# Antibody variants against a Helotiales stress-response A/B barrel domain-containing protein

Target sequence: MTTEITRVTMIKIPEQYLDIALKGFETFTKNQKKDGEPYILSMAAGLAQGHVKEQGYTFVTKSVFKSKDDMEYYEKKCEGHLEYKKFLKENASVEGLMTCYFTSGVSWEIS

Starting Fv, with VH and VL each numbered sequentially: VH: QVQLVQSGAEVKKPGASVKVSCKAFGYNFIMSIIHWVRQAPGQGLEWVGWIYAGDGSTNYAQKFQGRVTMTRDTSISTAYMELSRLRSDDTAVYYCARPQGERKKLAIWGQGTMVTVSS VL: DIQMTQSPSSVSASVGDRVTIACRASESIKNKLNWYQQRPGKAPQLLIYAASKLASGVPSRFSGSGSGTDFTLTINSLQPEDFATYYCQQVHSTRWTFGGGTKLEIK

Predicted structure:
Amino acid sequence: MTTEITRVTMIKIPEQYLDIALKGFETFTKNQKKDGEPYILSMAAGLAQGHVKEQGYTFVTKSVFKSKDDMEYYEKKCEGHLEYKKFLKENASVEGLMTCYFTSGVSWEIS
Amino acid sequence: QVQLVQSGAEVKKPGASVKVSCKAFGYNFIMSIIHWVRQAPGQGLEWVGWIYAGDGSTNYAQKFQGRVTMTRDTSISTAYMELSRLRSDDTAVYYCARPQGERKKLAIWGQGTMVTVSS
Amino acid sequence: DIQMTQSPSSVSASVGDRVTIACRASESIKNKLNWYQQRPGKAPQLLIYAASKLASGVPSRFSGSGSGTDFTLTINSLQPEDFATYYCQQVHSTRWTFGGGTKLEIK
């Protein structure tokens, strides 16, 4: 049984840089590879709303992996991800972040 | 080695356009922003704008809005700045530059391109 | 756009002197200020970023201070290679601006 891992990162990025952070993430979605092939099951990024925005978290990313090994590759070795983090440092003034992940325990979808 | 190499000097007449190139070496061009900065003889530095090499989106200083166009060709890792309707006060050295490391600091500069606008 | 005002426009000084250059922003830019050195005929080189942090390879005789609207570059014990023009630059807004420059000349 394969258990998907959902990873969510919330980032403190000043409002004037949110557009370029989104654009860089879109470029990253086209450059994520493991052994030459795309490996991330789904990727999303957006502007944060709600209570976390009041705490300064303005930008949110979500990535889904088929295994914990792929998530660890993403974190430590994925060149596309490392380049995106460098891009944010160079252009977007990252002021903080928090990351969590969870395995799929309960899921439900409207049919 | 991270490096920016620009096209050679240009002489233009008022009313013409000029297009300066900036070829990038030693890094992932599409995951970068290239800035353009000019300097008239004996004068200070003036930020012209930037282009994101990944999708070609741009941000121009208000003074140049409507006269400057920045483009890039990702197949040859080259950014371009075109300035139209030239006048004599556009005579300047035009630099391309990019951030390196944190905090949006311009650590990598091209050698500059002299553009002379005269009758 | 955010206006950056440098003073003085020029300074005459001798080797060994201490020199202070000021930069004022038209609105708060927090600590989002860089300093560049430009020698004649050369491209600018980064000296200081985030108002006070030295770029790689920059001698410790250079220091920066300030936040908000008022910033200072200080050069302690001037060396012959320090005679150049110095520019501040704000990177707070998405439209960057430079100060008008301060030329440091040998007395």
């Amino acid at each position: 049984m394969t258990t998907e891992i959902t990873r969510v990162t919330m980032i403190k990025i000043p409002e004037q840089y949110l557009d370029i952070a989104l654009k860089g993430f879109e470029t990253f979605t086209k450059n994520q590879k493991k052994d030459g092939e795309p490996y991330i099951l789904s990727m999303a990024a957006g502007l944060a709303q709600g209570h976390v925005k009041e705490q300064g978290y303005t930008f949110v990313t979500k990535s889904v992996f088929k295994s914990k090994d792929d998530m660890e590759y993403y974190e430590k070795k994925c060149e596309g991800h490392l380049e995106y983090k460098k891009f944010l440092k160079e252009n977007a003034s990252v002021e903080g972040l928090m990351t969590c992940y969870f395995t799929s325990g309960v899921s439900w979808e409207i049919s | 080695q991270v490096q920016l190499v620009q096209s050679g000097a240009e002489v233009k007449k008022p009313g013409a356009s000029v297009k300066v190139s900036c070829k990038a070496f030693g890094y992932n061009f599409i995951m970068s922003i290239i800035h353009w900065v000019r300097q008239a003889p004996g004068q200070g530095l003036e930020w012209v704008g930037w282009i994101y090499a990944g999708d070609g989106s741009t941000n121009y200083a208000q003074k140049f809005q409507g006269r400057v166009t920045m483009t890039r060709d990702t197949s040859i890792s080259t950014a371009y700045m075109e300035l139209s309707r030239l006048r004599s006060d556009d005579t300047a050295v035009y630099y391309c530059a990019r951030p390196q490391g944190e905090r949006k600091k311009l650590a990598i500069w091209g050698q500059g391109t002299m553009v002379t606008v005269s009758s | 756009d955010i206006q950056m005002t440098q003073s003085p426009s020029s300074v005459s000084a001798s080797v060994g002197d201490r020199v202070t250059i000021a930069c004022r922003a038209s609105e708060s830019i927090k600590n989002k200020l860089n300093w560049y050195q430009q020698r004649p005929g050369k491209a600018p080189q980064l000296l200081i970023y985030a108002a006070s942090k030295l770029a790689s390879g920059v001698p410790s005789r250079f220091s920066g201070s300030g936040s908000g609207t008022d910033f200072t570059l200080t050069i302690n014990s001037l060396q012959p290679e320090d005679f150049a023009t110095y520019y501040c630059q704000q990177v707070h807004s998405t439209r960057w601006t430079f100060g008008g420059g301060t030329k440091l000349e040998i007395k």

Every structure and binding outcome described here is computed, and none has been measured.

## VH CDR-H1 and CDR-H2 at the target helices

What happens with VH Y52P, which replaces a tyrosine that lies against target I20, K23 and F87 and hydrogen-bonds to T27? The swap is predicted to diminish binding sharply, so the starting design remains the parent sequence, the best so far and the basis for the next variant. No reliable binding pose emerges. Proline probably gives up too much contact surface, and its constrained backbone may distort the loop.

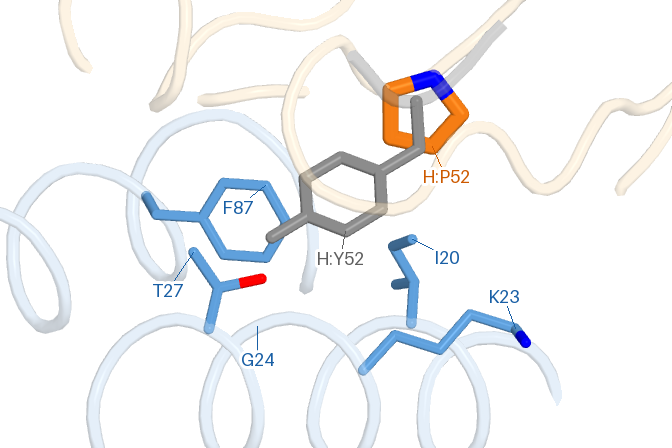
VH Y52P is overlaid on the parent pose near target I20, K23, T27 and F87, with the old side chain gray, the new one orange and target residues blue. These views use one predicted model apiece and draw its polar contacts as dashes; the text goes by what most predictions agree on, which may be fewer bonds.

VH S57 rests against target K23, so what does the longer side chain of S57Q do? It is predicted to diminish binding greatly and is not kept. The complex cannot be modelled with confidence, which leaves the cause uncertain, but there may be room for only a small residue here.

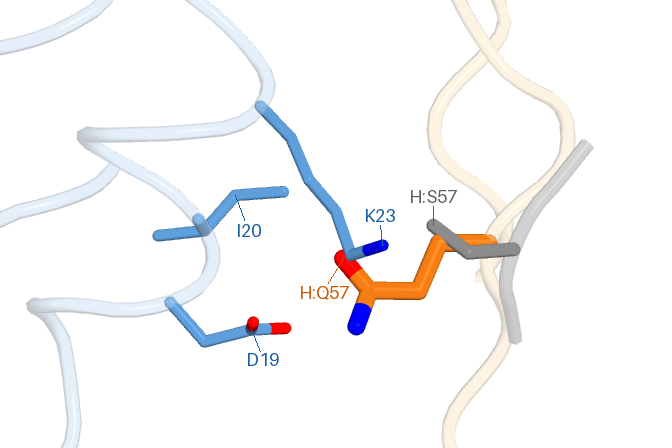
VH S57Q is laid onto the parent pose beside target D19, I20 and K23.

How do VH S32I, VH I33F and VL S93R fare together? In the parent sequence, VH I33 nestles against target I20, F87 and N91, while VH S32 only grazes target F87 and VL S93 only grazes target Y17. This variant is predicted to diminish binding severely and is set aside. It has no dependable pose. All three side chains grow, so crowding is plausible, though no single swap can be blamed.

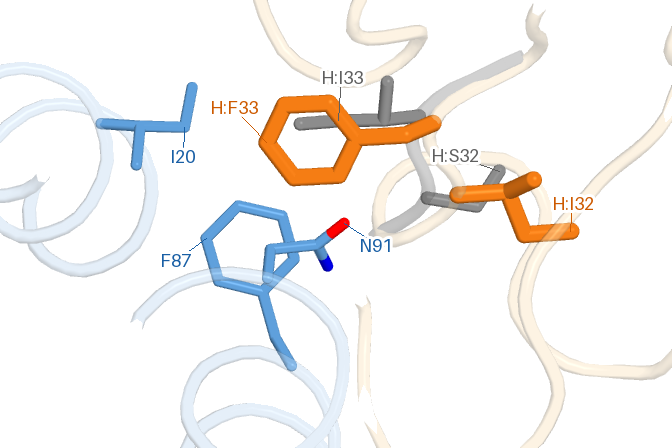
VH I33F and S32I are superimposed on the parent pose with target I20, F87 and N91.

What follows from combining VH S32D, W50P and D55E? The serine brushes target F87, the tryptophan leans on target I20, and the aspartate forms a salt bridge with target K23. Together the swaps are predicted to diminish binding steeply, and the parent sequence stands. With no trustworthy pose, the explanation is tentative: proline could disturb the strand that supports CDR-H2, or the new aspartate could be poorly hydrated beside the target's phenyl ring.

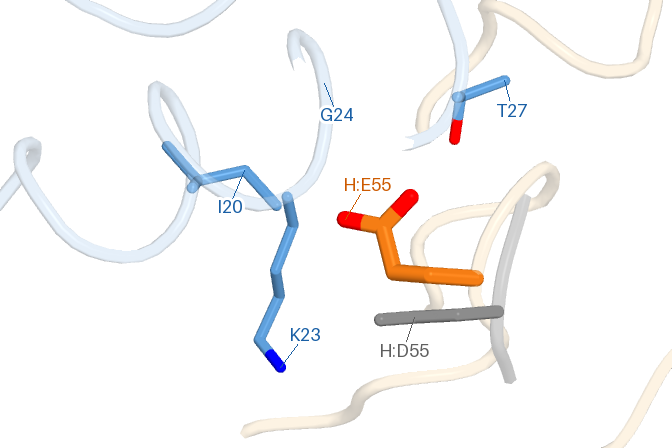
VH D55E is placed on the parent pose near target I20, K23, G24 and T27.

## CDR-H3 and CDR-L3 near target E90 and Y17

What is the effect of VH R98K, VH P99K and VL T94D? VH R98 makes a salt bridge with target E90, VH P99 sits against that same glutamate, and VL T94 contacts target Q16 and Y17. Predicted binding is about the same, and the swaps are not adopted. Both lysines only skim target E90, and the aspartate hardly reaches target Y17. VH K104 also loses its contacts with target Y17, N91 and S93. The contacts do not explain why these losses cost so little.

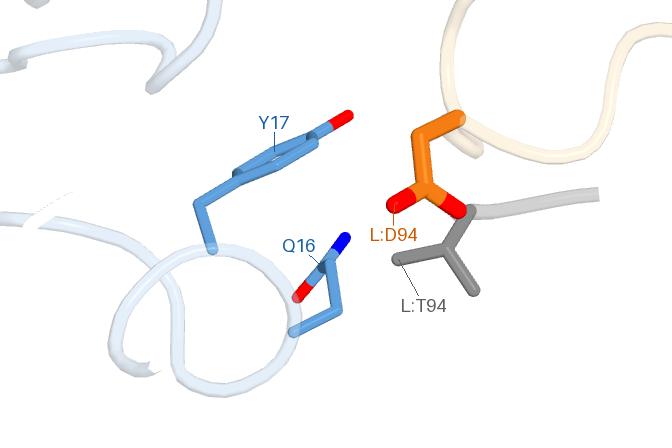
VL T94D is shown with target Q16 and Y17.

VL H92 hydrogen-bonds through its backbone to target Q16 and Y17, so how does H92D compare? It leaves predicted binding essentially unchanged, and the parent sequence keeps its histidine. Aspartate makes the same hydrogen bonds, probably because main-chain contacts depend little on which side chain is attached.

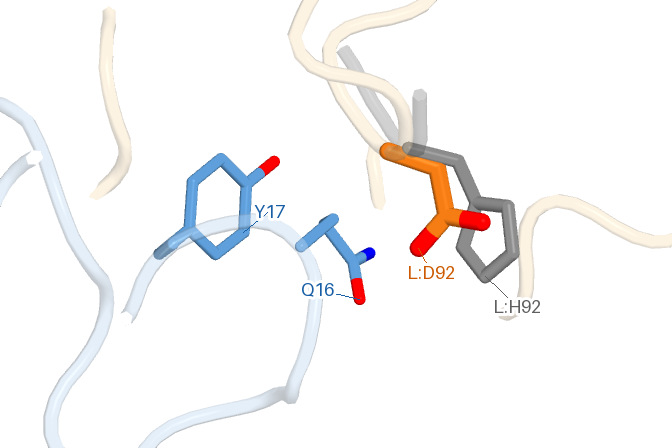
VL H92D appears beside target Q16 and Y17.

What does VH Q100W do at a position where glutamine makes only glancing contact with target E90? The swap is predicted to boost binding and joins the parent sequence. Tryptophan lies against target K86. Lysine has a long hydrocarbon stem beneath its charged tip, and covering that stem with a broad ring may account for the gain in this setting.

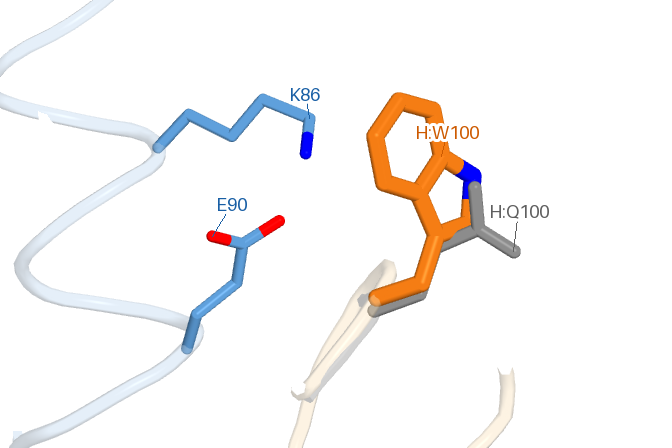
VH Q100W is drawn with target K86 and E90.

How does the new parent sequence respond to VH D55E, E102R and K104H? VH D55 and E102 form salt bridges with target K23 and K89, respectively. VH K104 touches target Y17 and N91 and hydrogen-bonds to target Y17 and S93. Predicted binding holds steady, and none of the swaps carries forward. VH E55 keeps the bridge to target K23, while VH R102 brings a positive charge close to target K89. VH H104 still reaches target Y17, N91 and S93 and adds hydrogen bonding to the backbone of target E90, and VH W50 gains contact with target I20. These additions may offset the charge repulsion.

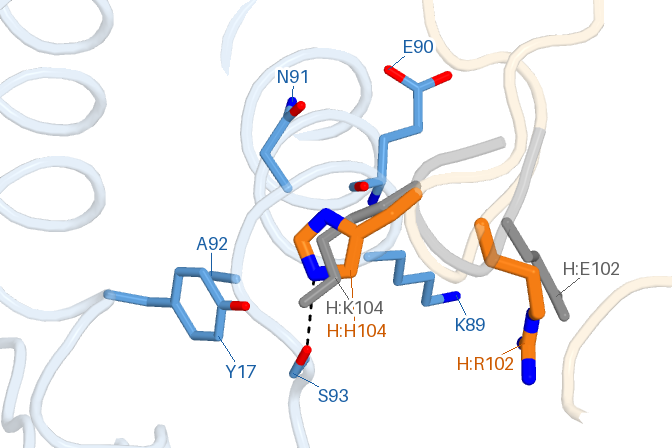
VH K104H and E102R are shown among target Y17, K89, E90, N91 and S93.

What comes of VH W100E, VH E102Y and VL H92F? The tryptophan covers target K86, the glutamate pairs with target K89, and the histidine's backbone bonds to target Q16 and Y17. The combination is predicted to diminish binding sharply and is dropped. VH E100 leaves target K86 and scarcely meets E90, while VH Y102 touches target K89 without a salt bridge. VL F92 retains the backbone bonds, and VH W50 picks up target I20. Trading the tryptophan for an acid near target E90 could be costly, but this variant does not separate the swaps.

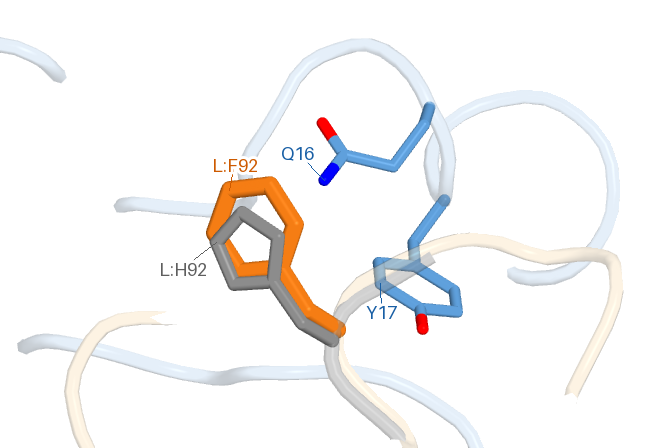
VL H92F is pictured next to target Q16 and Y17.

## Around target K23, K86 and S93

Where do VH Y52V, VL H92I and VL S93E lead? VH Y52 spans target I20, K23 and F87 and hydrogen-bonds to T27. VL H92 uses its backbone to reach target Q16 and Y17, and VL S93 lightly touches that tyrosine. The variant is predicted to diminish binding greatly, so the parent sequence is retained. The antibody cannot be placed with confidence. Valine may be too short to stand in for the ring, although either VL swap could also be responsible.

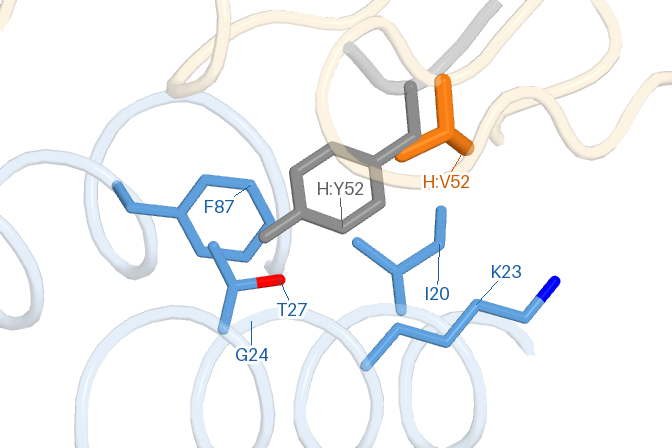
VH Y52V is shown with target I20, K23, T27 and F87.

What if VH K104P removes the lysine that lies along target Y17 and N91 and hydrogen-bonds to target Y17 and S93? This swap is predicted to boost binding strongly, and it enters the parent sequence. Proline settles against target S93, and VL K32 gains a salt bridge with target E95. Meanwhile VH I30 loses target T27, VH M31 loses target F28, and VL H92 loses its backbone bond to target Y17. The contacts alone do not explain so large a gain. Proline may hold CDR-H3 in a shape that suits the target, reducing the cost of ordering the loop.

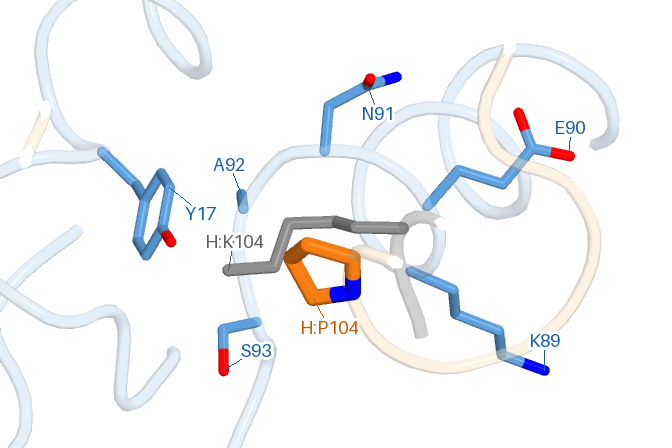
VH K104P is drawn near target Y17, E90, N91 and S93.

With VH W100 resting on target K86, what does the smaller ring of W100Y do? Binding is predicted to stay much as it is, and tryptophan remains. Tyrosine only brushes target E90, and VH N28 loses a hydrogen bond to target E83. The contact with target K86 therefore seems dispensable in this parent sequence.

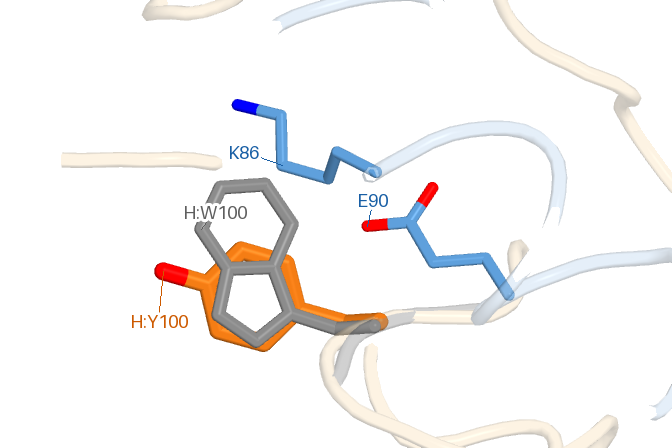
VH W100Y appears with target K86 and E90.

## CDR-H1, CDR-L1 and neighboring loops

How do VH M31F, VL N31D and VL K32F work out together? VH M31 contacts target G24, T27, E83, Y84 and F87, VL N31 has no lasting target contact, and VL K32 pairs with target E95. The set is predicted to boost binding, and all three swaps pass into the parent sequence. VH F31 fits against target T27, F28, N31, E83 and Y84. VL F32 exchanges the salt bridge for packing against target P14, Y17 and S93, while VL D31 still has no steady partner. Elsewhere, VH I30 regains target T27 and VH R103 hydrogen-bonds to target S93, but VH N28 loses its hydrogen bond to target E83 and VL T94 leaves target Q16. The new rings plausibly bury more nonpolar surface, though no swap can be credited alone.

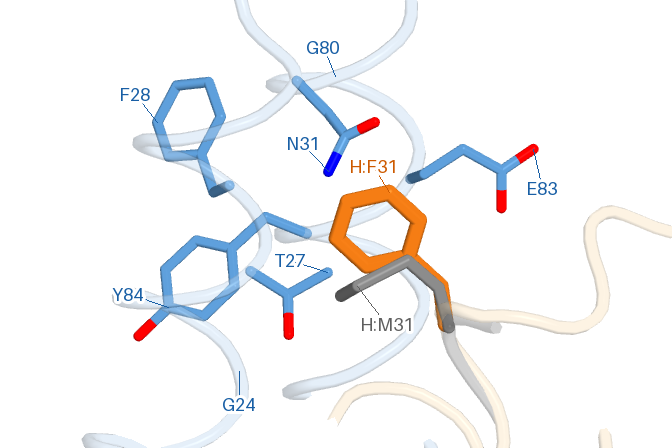
VH M31F is shown among target T27, F28, N31, E83 and Y84.

What results from VH F31M, VH W100N and VL H92Y? The phenylalanine lies across target T27, F28, N31, E83 and Y84, the tryptophan meets target K86, and the histidine's backbone bonds to target Q16. Predicted binding hardly moves, and the parent sequence stays. Methionine contacts target G24, T27, Y84 and F87, asparagine grazes target E90, and tyrosine keeps the backbone bond. VH P104 shifts from target N91 and S93 to A92, and VH I30 loses target T27. This tolerance suggests that the VL swaps contribute to the preceding gain, although effects could be cancelling here.

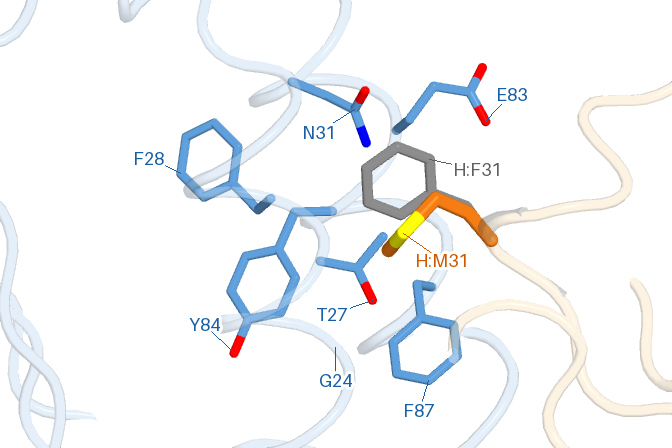
VH F31M is pictured with target G24, T27, F28, Y84 and F87.

VH E102 now makes only faint contact with target K89, so what does E102Y do by itself? It makes no real difference to predicted binding and is not kept. Tyrosine hydrogen-bonds to the backbone of target V94, which may simply replace a similar bond to water.

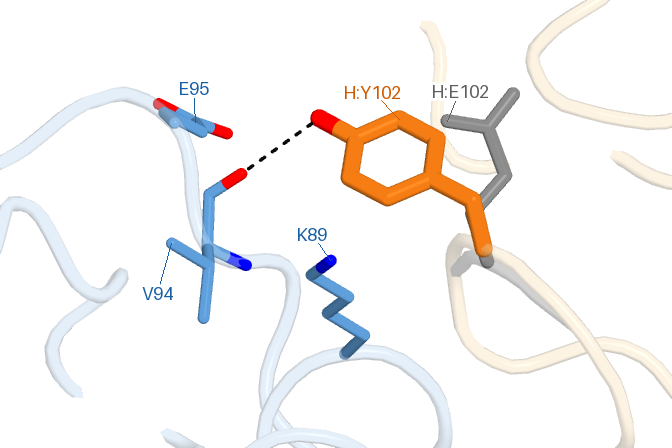
VH E102Y is drawn beside target K89, V94 and E95.

What about VH N28H, where asparagine sits against target E83? The variant is level with the parent sequence in predicted binding, so asparagine stays. Histidine touches the same glutamate, and VH R103 gains packing against target S93. Either polar side chain appears adequate here.

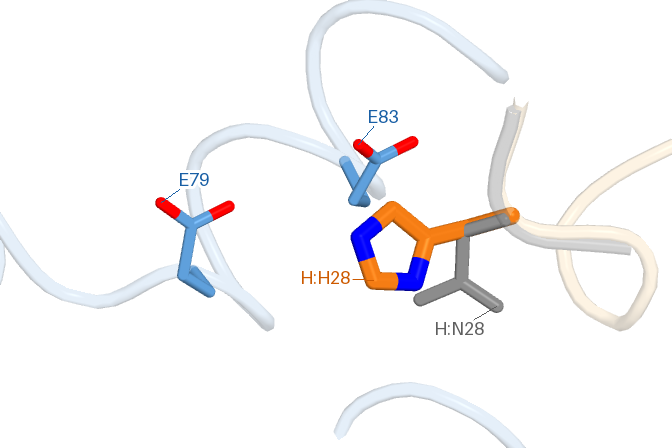
VH N28H is shown near target E79 and E83.

How does VH Y52I fare, given that the tyrosine now contacts target K23 and F87 and hydrogen-bonds to T27? Predicted binding is about equal, and tyrosine is retained. Isoleucine keeps only the contact with target K23, so neither the ring nor its hydroxyl seems essential in this parent sequence. Isoleucine may supply bulk that proline and valine lack, but those swaps occur in different backgrounds, and valine comes with other changes.

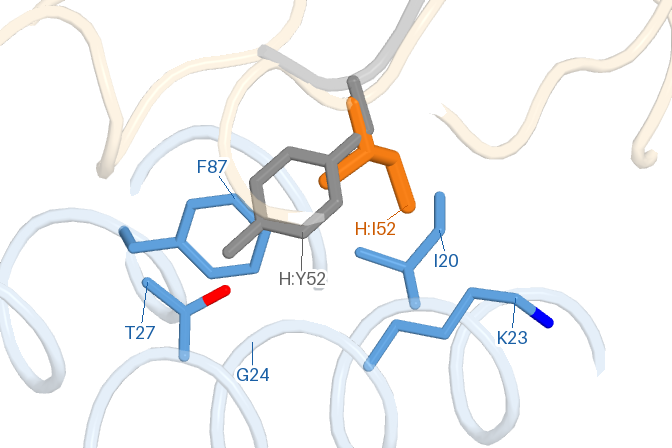
VH Y52I appears with target I20, K23, T27 and F87.

## The whole interface

The best design overall carries VH M31F, Q100W and K104P with VL N31D and K32F. Its interface is modelled with confidence, and the swaps together are predicted to boost binding greatly over the start.

Its sequence is: VH: QVQLVQSGAEVKKPGASVKVSCKAFGYNFIFSIIHWVRQAPGQGLEWVGWIYAGDGSTNYAQKFQGRVTMTRDTSISTAYMELSRLRSDDTAVYYCARPWGERPKLAIWGQGTMVTVSS VL: DIQMTQSPSSVSASVGDRVTIACRASESIKDFLNWYQQRPGKAPQLLIYAASKLASGVPSRFSGSGSGTDFTLTINSLQPEDFATYYCQQVHSTRWTFGGGTKLEIK

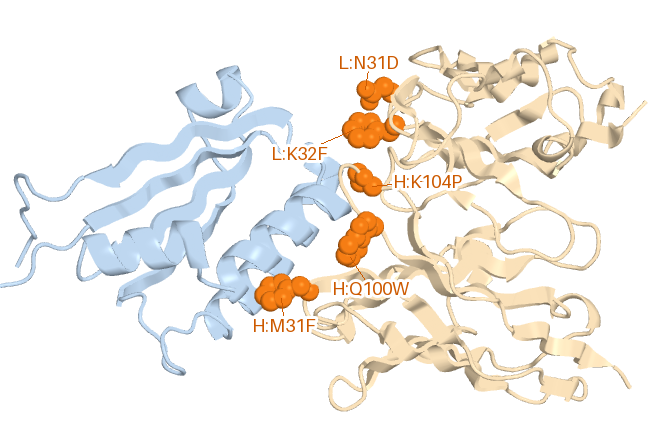
The final complex shows the target in pale blue and the binder in pale orange, with side chains that differ from the start as orange spheres.

The predictions favor a binder that covers this target's helices with nonpolar and aromatic side chains. VH I30, F31, I33, W50 and Y52 cover the face that includes target I20, K23, T27, Y84 and F87, while VL F32 meets target P14, Y17 and S93. Methionine at VH 31 and isoleucine at VH 52 also appear acceptable.

In CDR-H3, the clearest preference is for proline at VH 104, which ends up against target Y17, N91 and S93. Tryptophan at VH 100 improves on glutamine, although later parent sequences tolerate tyrosine or, among other swaps, asparagine. The salt bridge from VH R98 to target E90 seems replaceable. VH R103 meets target K89, and VL V91 and H92 meet target Y17 and Q16, through the antibody's backbone, so loop shape probably matters more there than side-chain identity.

The predictions argue against proline at VH 52 and against enlarging VH S57 to glutamine. With less certainty, because the evidence comes from combined swaps, they also disfavor extra bulk at VH 32 and 33, proline at VH 50, an acid at VH 32 or 100, and a charge at VL 93.